# A nanobody against bacterial ribonuclease H

The nanobody covered a patch of bacterial ribonuclease H made up of an acidic helix face, the loop leading into that helix, and a neighbouring acidic strand and loop. All structures here were computed, and every change in binding was estimated from those models rather than measured.

Target sequence: MKKIDVFTDGACKGNPGPGGWGVLLRMGPHEKEMSGRDPETTNNRMEMTAVIKALNALTEPCEVTLHTDSRYVIDGITKWVHGWKKKGWVNASKQPVRNADLWHDLIEAVARHRVQWEWVRGHSGHPENERVDQLASDAAQSAS

Starting nanobody: EVQLVESGGGLVQAGGSLRLSCVASGIISGKRAQAWYRQPPGNERDWVATINRRRTYYADSVKGRFTVSRDNAKNTLYLQMNSLEPEDTATYYCWDFKHEIWGQGTLVTVSS

The two are predicted to dock like this:
Amino acid sequence: MKKIDVFTDGACKGNPGPGGWGVLLRMGPHEKEMSGRDPETTNNRMEMTAVIKALNALTEPCEVTLHTDSRYVIDGITKWVHGWKKKGWVNASKQPVRNADLWHDLIEAVARHRVQWEWVRGHSGHPENERVDQLASDAAQSAS
Amino acid sequence: EVQLVESGGGLVQAGGSLRLSCVASGIISGKRAQAWYRQPPGNERDWVATINRRRTYYADSVKGRFTVSRDNAKNTLYLQMNSLEPEDTATYYCWDFKHEIWGQGTLVTVSS
Repeated sequence: MKKIDVFTDGACKGNPGPGGWGVLLRMGPHEKEMSGRDPETTNNRMEMTAVIKALNALTEPCEVTLHTDSRYVIDGITKWVHGWKKKGWVNASKQPVRNADLWHDLIEAVARHRVQWEWVRGHSGHPENERVDQLASDAAQSAS
Repeated sequence: EVQLVESGGGLVQAGGSLRLSCVASGIISGKRAQAWYRQPPGNERDWVATINRRRTYYADSVKGRFTVSRDNAKNTLYLQMNSLEPEDTATYYCWDFKHEIWGQGTLVTVSS
């Protein structure tokens, strides 16, 4: 199974507002950057979209170390989804779980790989995080 | 203002089929996900299926029997329900993730 480092970030001007996502894929000496935009979204949706897009870009099962500064993504996929599945994807207010559409996408994308999550403190000088932050921010700027 | 209207419910014998429709009226801006939920009598609302662009997702209880689809030109979400069981008896609701609204529901009763 190939070993890949994945770095992701999302950005949004306003919340909701124009947003962008950025990805860096690294396998040994090889790197690939990806980004995209959404004219009306939220920061959490862009953080989730970055991860989904990164994992779906992998054409075979991989051992992935996924670096993100999003506690929302990590806590959701590692903790909250268990309860949501058990309760039929309805929250305590008896409404559909917020962003359930993207949670379904993320669960499917994660299931294709062996993913290890690495939380990165935002704006702490981590070069790869700064690089994907710039990709996401540039995409969000262009989404206006 | 966006409204969702479900239709196609009714009484059907076990093993039968029904096709539900959910028509959106008003301004719909297109490509966000939509879902079906159902509420069995005396129970909480429960997820059935989601369609997000070309991806579809199903609750374990309906996999292989139900198919969600949509026709964007008609602003209509569909649920094809095959091999119906008495446990599928519920009021079925559609949900639009962008506008965060429900339809009024359509009742499906499956008799043994």

Numbering runs sequentially along each chain, with no antibody scheme. The target's helix presented D101, H104, D105 and E108, its preceding loop W89 to N99, and its neighbouring patch D38 and E40. Every swap was in the binder, and each variant was compared with the baseline, the best design up to that point.

## CDR2 and CDR3 along the helix

The first variant combined N52H, W95Y and F97L, and predicted binding was much weaker. The new residues kept their predecessors' partners on the target: H52 hydrogen-bonded to D105, Y95 lay against P96, and L97 touched A100 and D101. However, the binder's framework residues Y37 and W47 lost contacts with the target's G88, V90 and H104, suggesting that the nanobody had shifted.

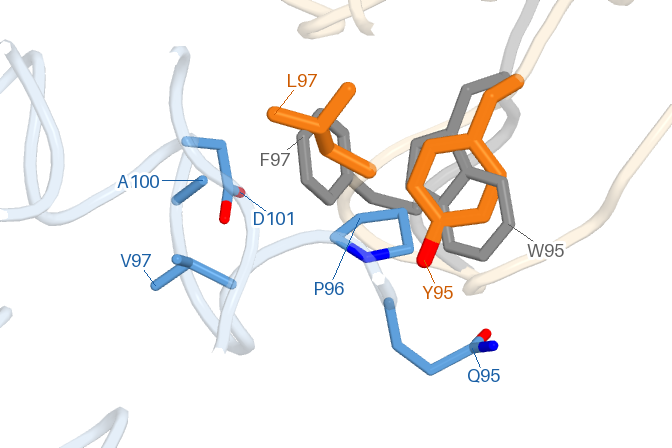
F97L and W95Y near the target's P96, A100 and D101, with old side chains gray, new ones orange and target residues blue. Throughout, dashed lines are the polar contacts of just the one model drawn; only those that persist from model to model count as bonds in the text.

T50S with Y57Q also weakened predicted binding sharply. The binder's T50 had rested against the target's H104, while Y57 had covered that histidine and hydrogen-bonded to the target's D105 and E108. The variant could not be placed reliably, perhaps because both swaps removed surface from the same spot.

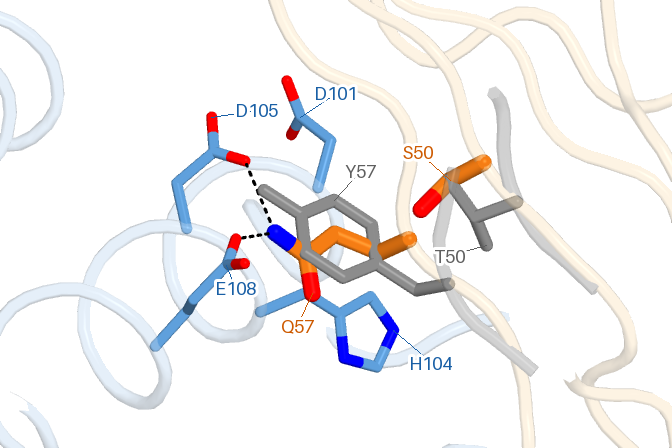
Y57Q and T50S beside the target's H104, D105 and E108.

F97Y, made alone, strengthened predicted binding and entered the baseline. Tyrosine touched the target's A100 and D101 just as phenylalanine had, so the contacts did not explain the gain. A ring with a polar tip may simply suit this partly charged surface better.

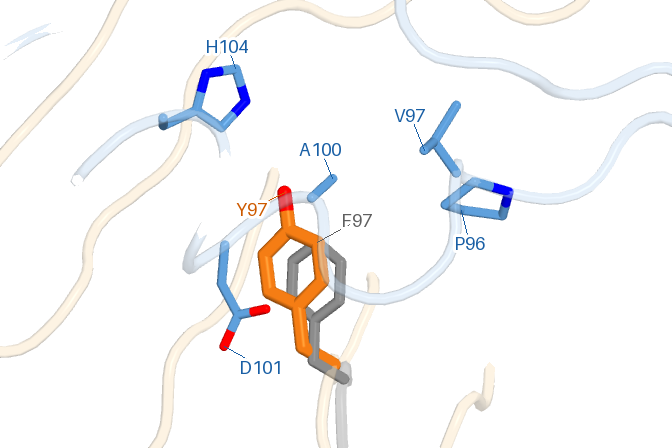
F97Y beside the target's A100 and D101.

With A33G, N52S and H99R added, predicted binding was stronger again, and all three were kept. Where the binder's A33 had merely touched the target's D101, glycine hydrogen-bonded to it through the backbone. The binder's S52 preserved the bond to the target's D105. Position 99, previously without a steady partner, formed a salt bridge with the target's E40, and the binder's K98 gained one with D38. Closer approach and better charge pairing may both have helped, but no swap was isolated.

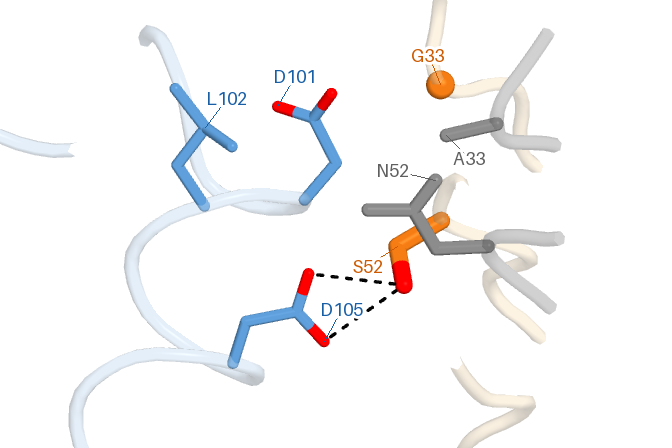
N52S and A33G near the target's D101, L102 and D105.

Pairing R55Y with Y97K left predicted binding far weaker, with no dependable model of the complex. The swaps removed the binder's R55 salt bridge to the target's E108 and the ring lying over the target's A100 and D101. Lysine might seem a good partner for aspartate, but it cannot supply a ring's flat surface.

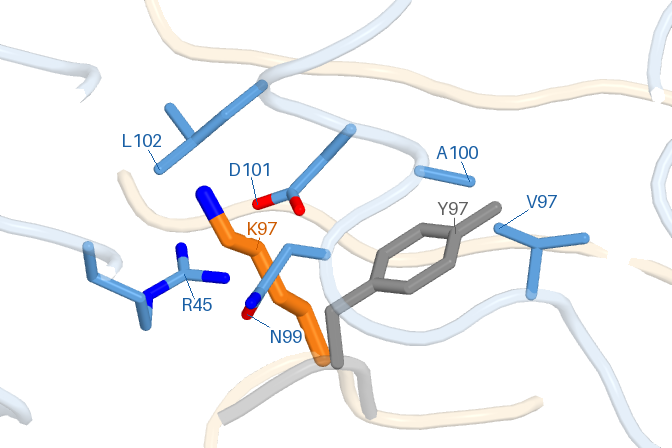
Y97K, laid onto the baseline's pose, near the target's R45, A100 and D101.

The combination of G33N, Y57F and R99F was predicted to bind much more weakly. The binder's N33 still hydrogen-bonded to the target's D101, but F57, lacking a hydroxyl, lay on the helix without bonding to D105. The binder's F99 found no steady partner, and its K98 lost hold of the target's D38 and E40. Giving up polar contacts in both acidic regions probably contributed.

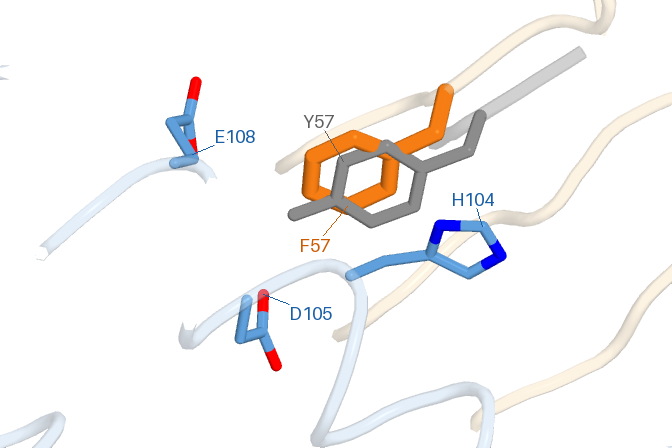
Y57F against the target's H104, D105 and E108.

## The proline loop and the start of the helix

W95I with Y97K made predicted binding much weaker, and the nanobody had no convincing placement. The binder's W95 had lain against the target's P96, a pairing in which a broad aromatic face suits the proline ring. Isoleucine offers less surface, although Y97K, shared with an earlier poorly placed variant, may have been enough to explain the result.

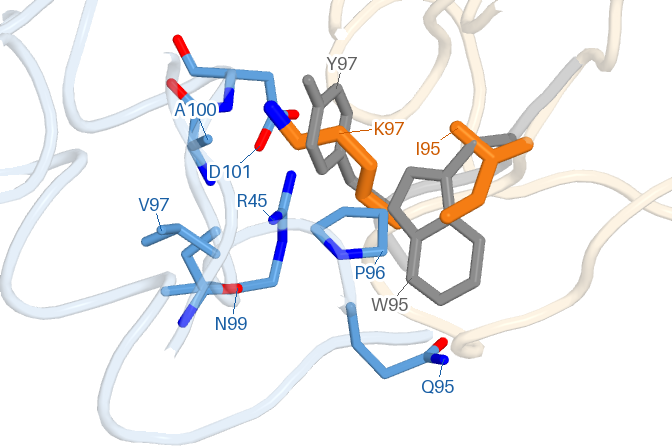
Y97K and W95I, laid onto the baseline's pose, near the target's P96, A100 and D101.

## CDR1 and CDR2 against the acidic surfaces

Predicted binding weakened with S29T and S52Y. The binder's position 29 went from brushing the target's D38 and P39 to hydrogen-bonding with E40. The binder's Y52, however, pressed against the target's D101 and L102 and gave up serine's bond to D105. Its bulk may have displaced CDR2, since the binder's R55 lost its packing against the target's E108 and approached the positively charged R112.

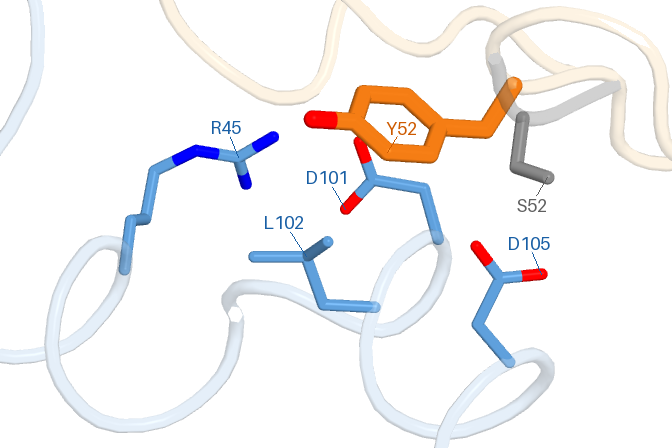
S52Y near the target's D101, L102 and D105.

K31R and Y57L together brought a large drop in predicted binding. The binder's R31 formed a salt bridge with the target's D38, replacing lysine's contact there and its bond to the target's R37 backbone. The binder's L57 still reached the target's H104 but lost D105. The new charge pair apparently could not make up for a looser hold on the helix.

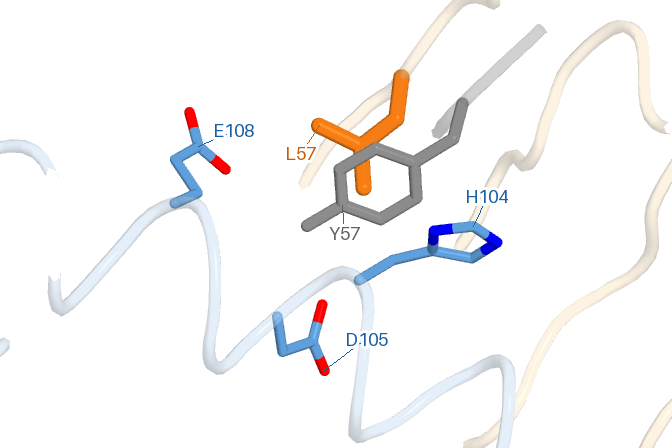
Y57L beside the target's H104, D105 and E108.

A variant carrying Y57S, W95L and E100D showed far weaker predicted binding and could not be positioned with confidence. It shortened the side chains facing the target's H104 and D105, its P96, and its R98, with which the binder's E100 had formed a salt bridge. Aspartate keeps that charge but has less reach. Any of these changes could have mattered.

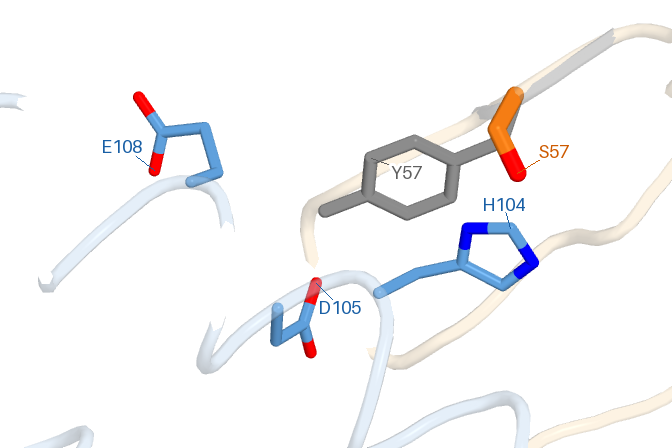
Y57S, laid onto the baseline's pose, near the target's H104, D105 and E108.

For T50N with R54F, predicted binding was weaker. The binder's F54 settled against the target's I52, K53 and D105, an area that arginine had only grazed. The binder's N50 traded threonine's packing against the target's D101 and H104 for a hydrogen bond to H104, and G33 lost its backbone bond to D101. New contact at the edge seemingly did not offset the disturbed centre.

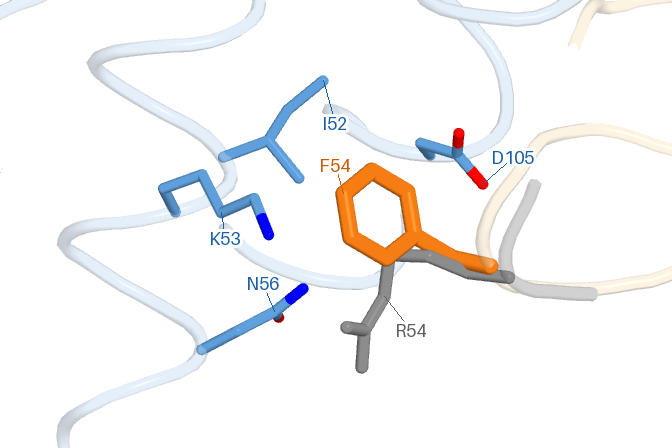
R54F near the target's I52, K53, N56 and D105.

Introducing S29T, G33Y and R55N greatly weakened predicted binding and left the complex uncertain. The binder's S29 had been peripheral, while R55 had paired with the target's E108. The binder's G33 had brought its backbone right up to the target's D101, so a tyrosine there plausibly had too little room.

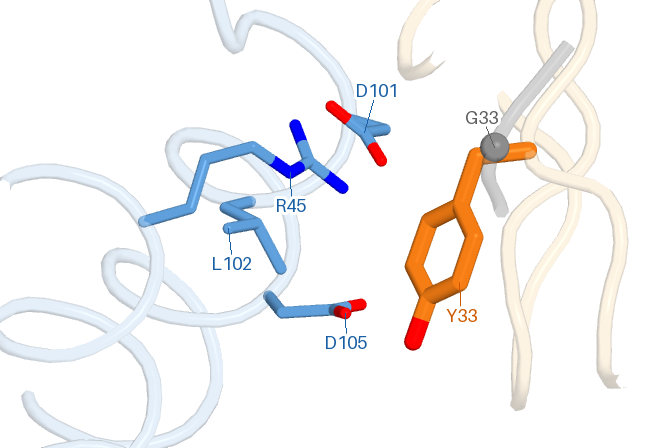
G33Y near the target's R45, D101, L102 and D105.

Much weaker predicted binding also followed K31L, R55N and Y57R. The binder's L31 lost lysine's contacts with the target's R37 and D38, and N55 exchanged a salt bridge to the target's E108 for a hydrogen bond to D105. The binder's R57 took over the E108 pairing and still touched the target's H104, but no longer D105. Matching the helix's charge was apparently not enough.

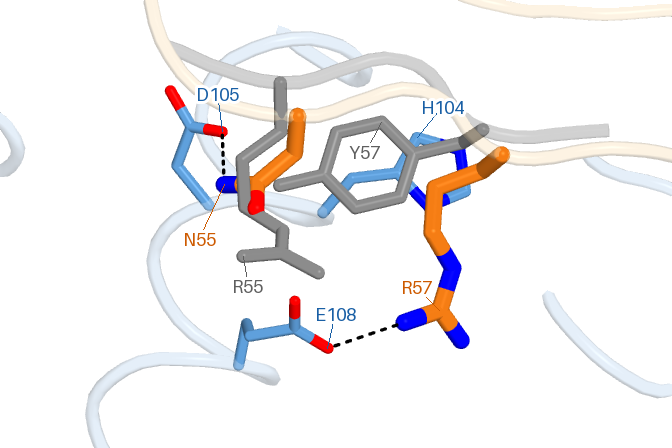
Y57R and R55N beside the target's H104, D105 and E108.

## CDR3 at the D38 and E40 patch

R55S with K98L gave stronger predicted binding and became the baseline, although each swap removed a salt bridge. The binder's S55 only skimmed the target's D105 and E108. The binder's K98 had paired with the target's D38 but also lay against its positive R45, whereas L98 nestled against E40 and T41. The binder's R32 and R53 now both paired with the target's D38. Leucine may have relieved crowding among positive charges and let these arginines take over, though neither swap was tested alone.

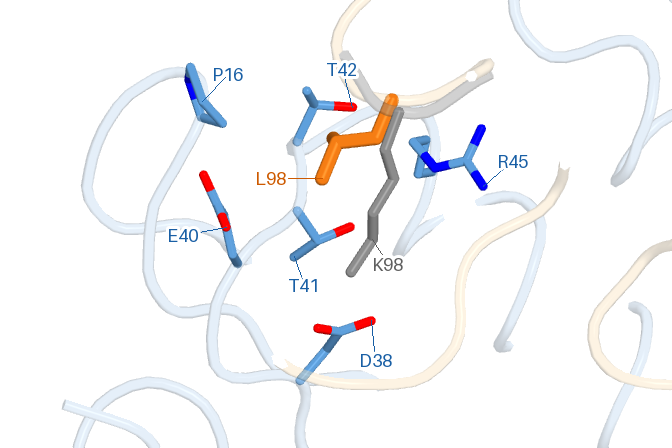
K98L near the target's D38, E40, T41 and R45.

S52L with R99D weakened predicted binding, so the baseline stood. The binder's L52 touched the target's D101 and L102 but could not hydrogen-bond to D105. The binder's D99 put a negative charge beside the target's E40, where arginine had formed a salt bridge. The binder's R32 and R53 also lost the target's D38, consistent with repulsion unsettling this patch.

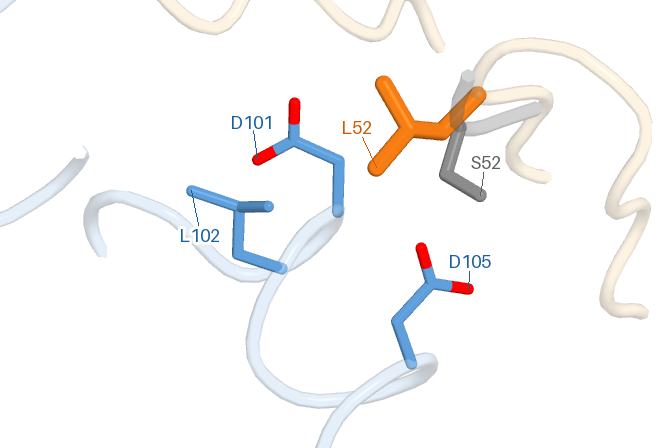
S52L near the target's D101, L102 and D105.

## The whole interface

The best design carried A33G, N52S, R55S, F97Y, K98L and H99R. Its predicted binding was much stronger than the starting nanobody's, and its interface was modelled with confidence.

Final nanobody: EVQLVESGGGLVQAGGSLRLSCVASGIISGKRGQAWYRQPPGNERDWVATISRRSTYYADSVKGRFTVSRDNAKNTLYLQMNSLEPEDTATYYCWDYLREIWGQGTLVTVSS

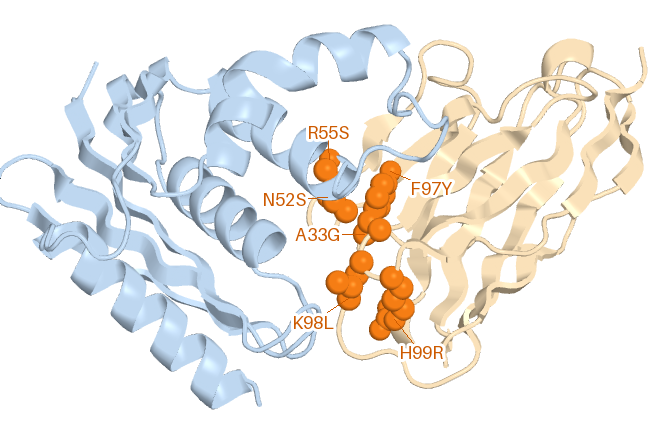
The final complex, with the target pale blue, the binder pale orange and side chains that differ from the start as orange spheres.

Along the target's helix, the predictions favor small residues between aromatic ones: binder glycine 33 against D101, serine 52 bonding to D105, threonine 50 against H104, and tyrosines at 57 and 97. The binder's Y57 offered both a ring for the target's H104 and a hydroxyl for its carboxylates. Every variant replacing it fared much worse, though always with other swaps present.

At the target's proline loop, they favor keeping the binder's W95 against P96 and E100 paired with the target's R98. The binder's framework residues Y37, W47 and W102 also held this loop but were never varied. At the target's D38 and E40, they favor binder arginines at 32, 53 and 99, with leucine at 98.

The models argue against bulk at binder positions 33 and 52, losing the rings at 57 and 97, a smaller residue at 95, and negative charge facing the target's E40. Because most swaps came in groups, these preferences remain inferences, with only tyrosine over phenylalanine at 97 tested in isolation.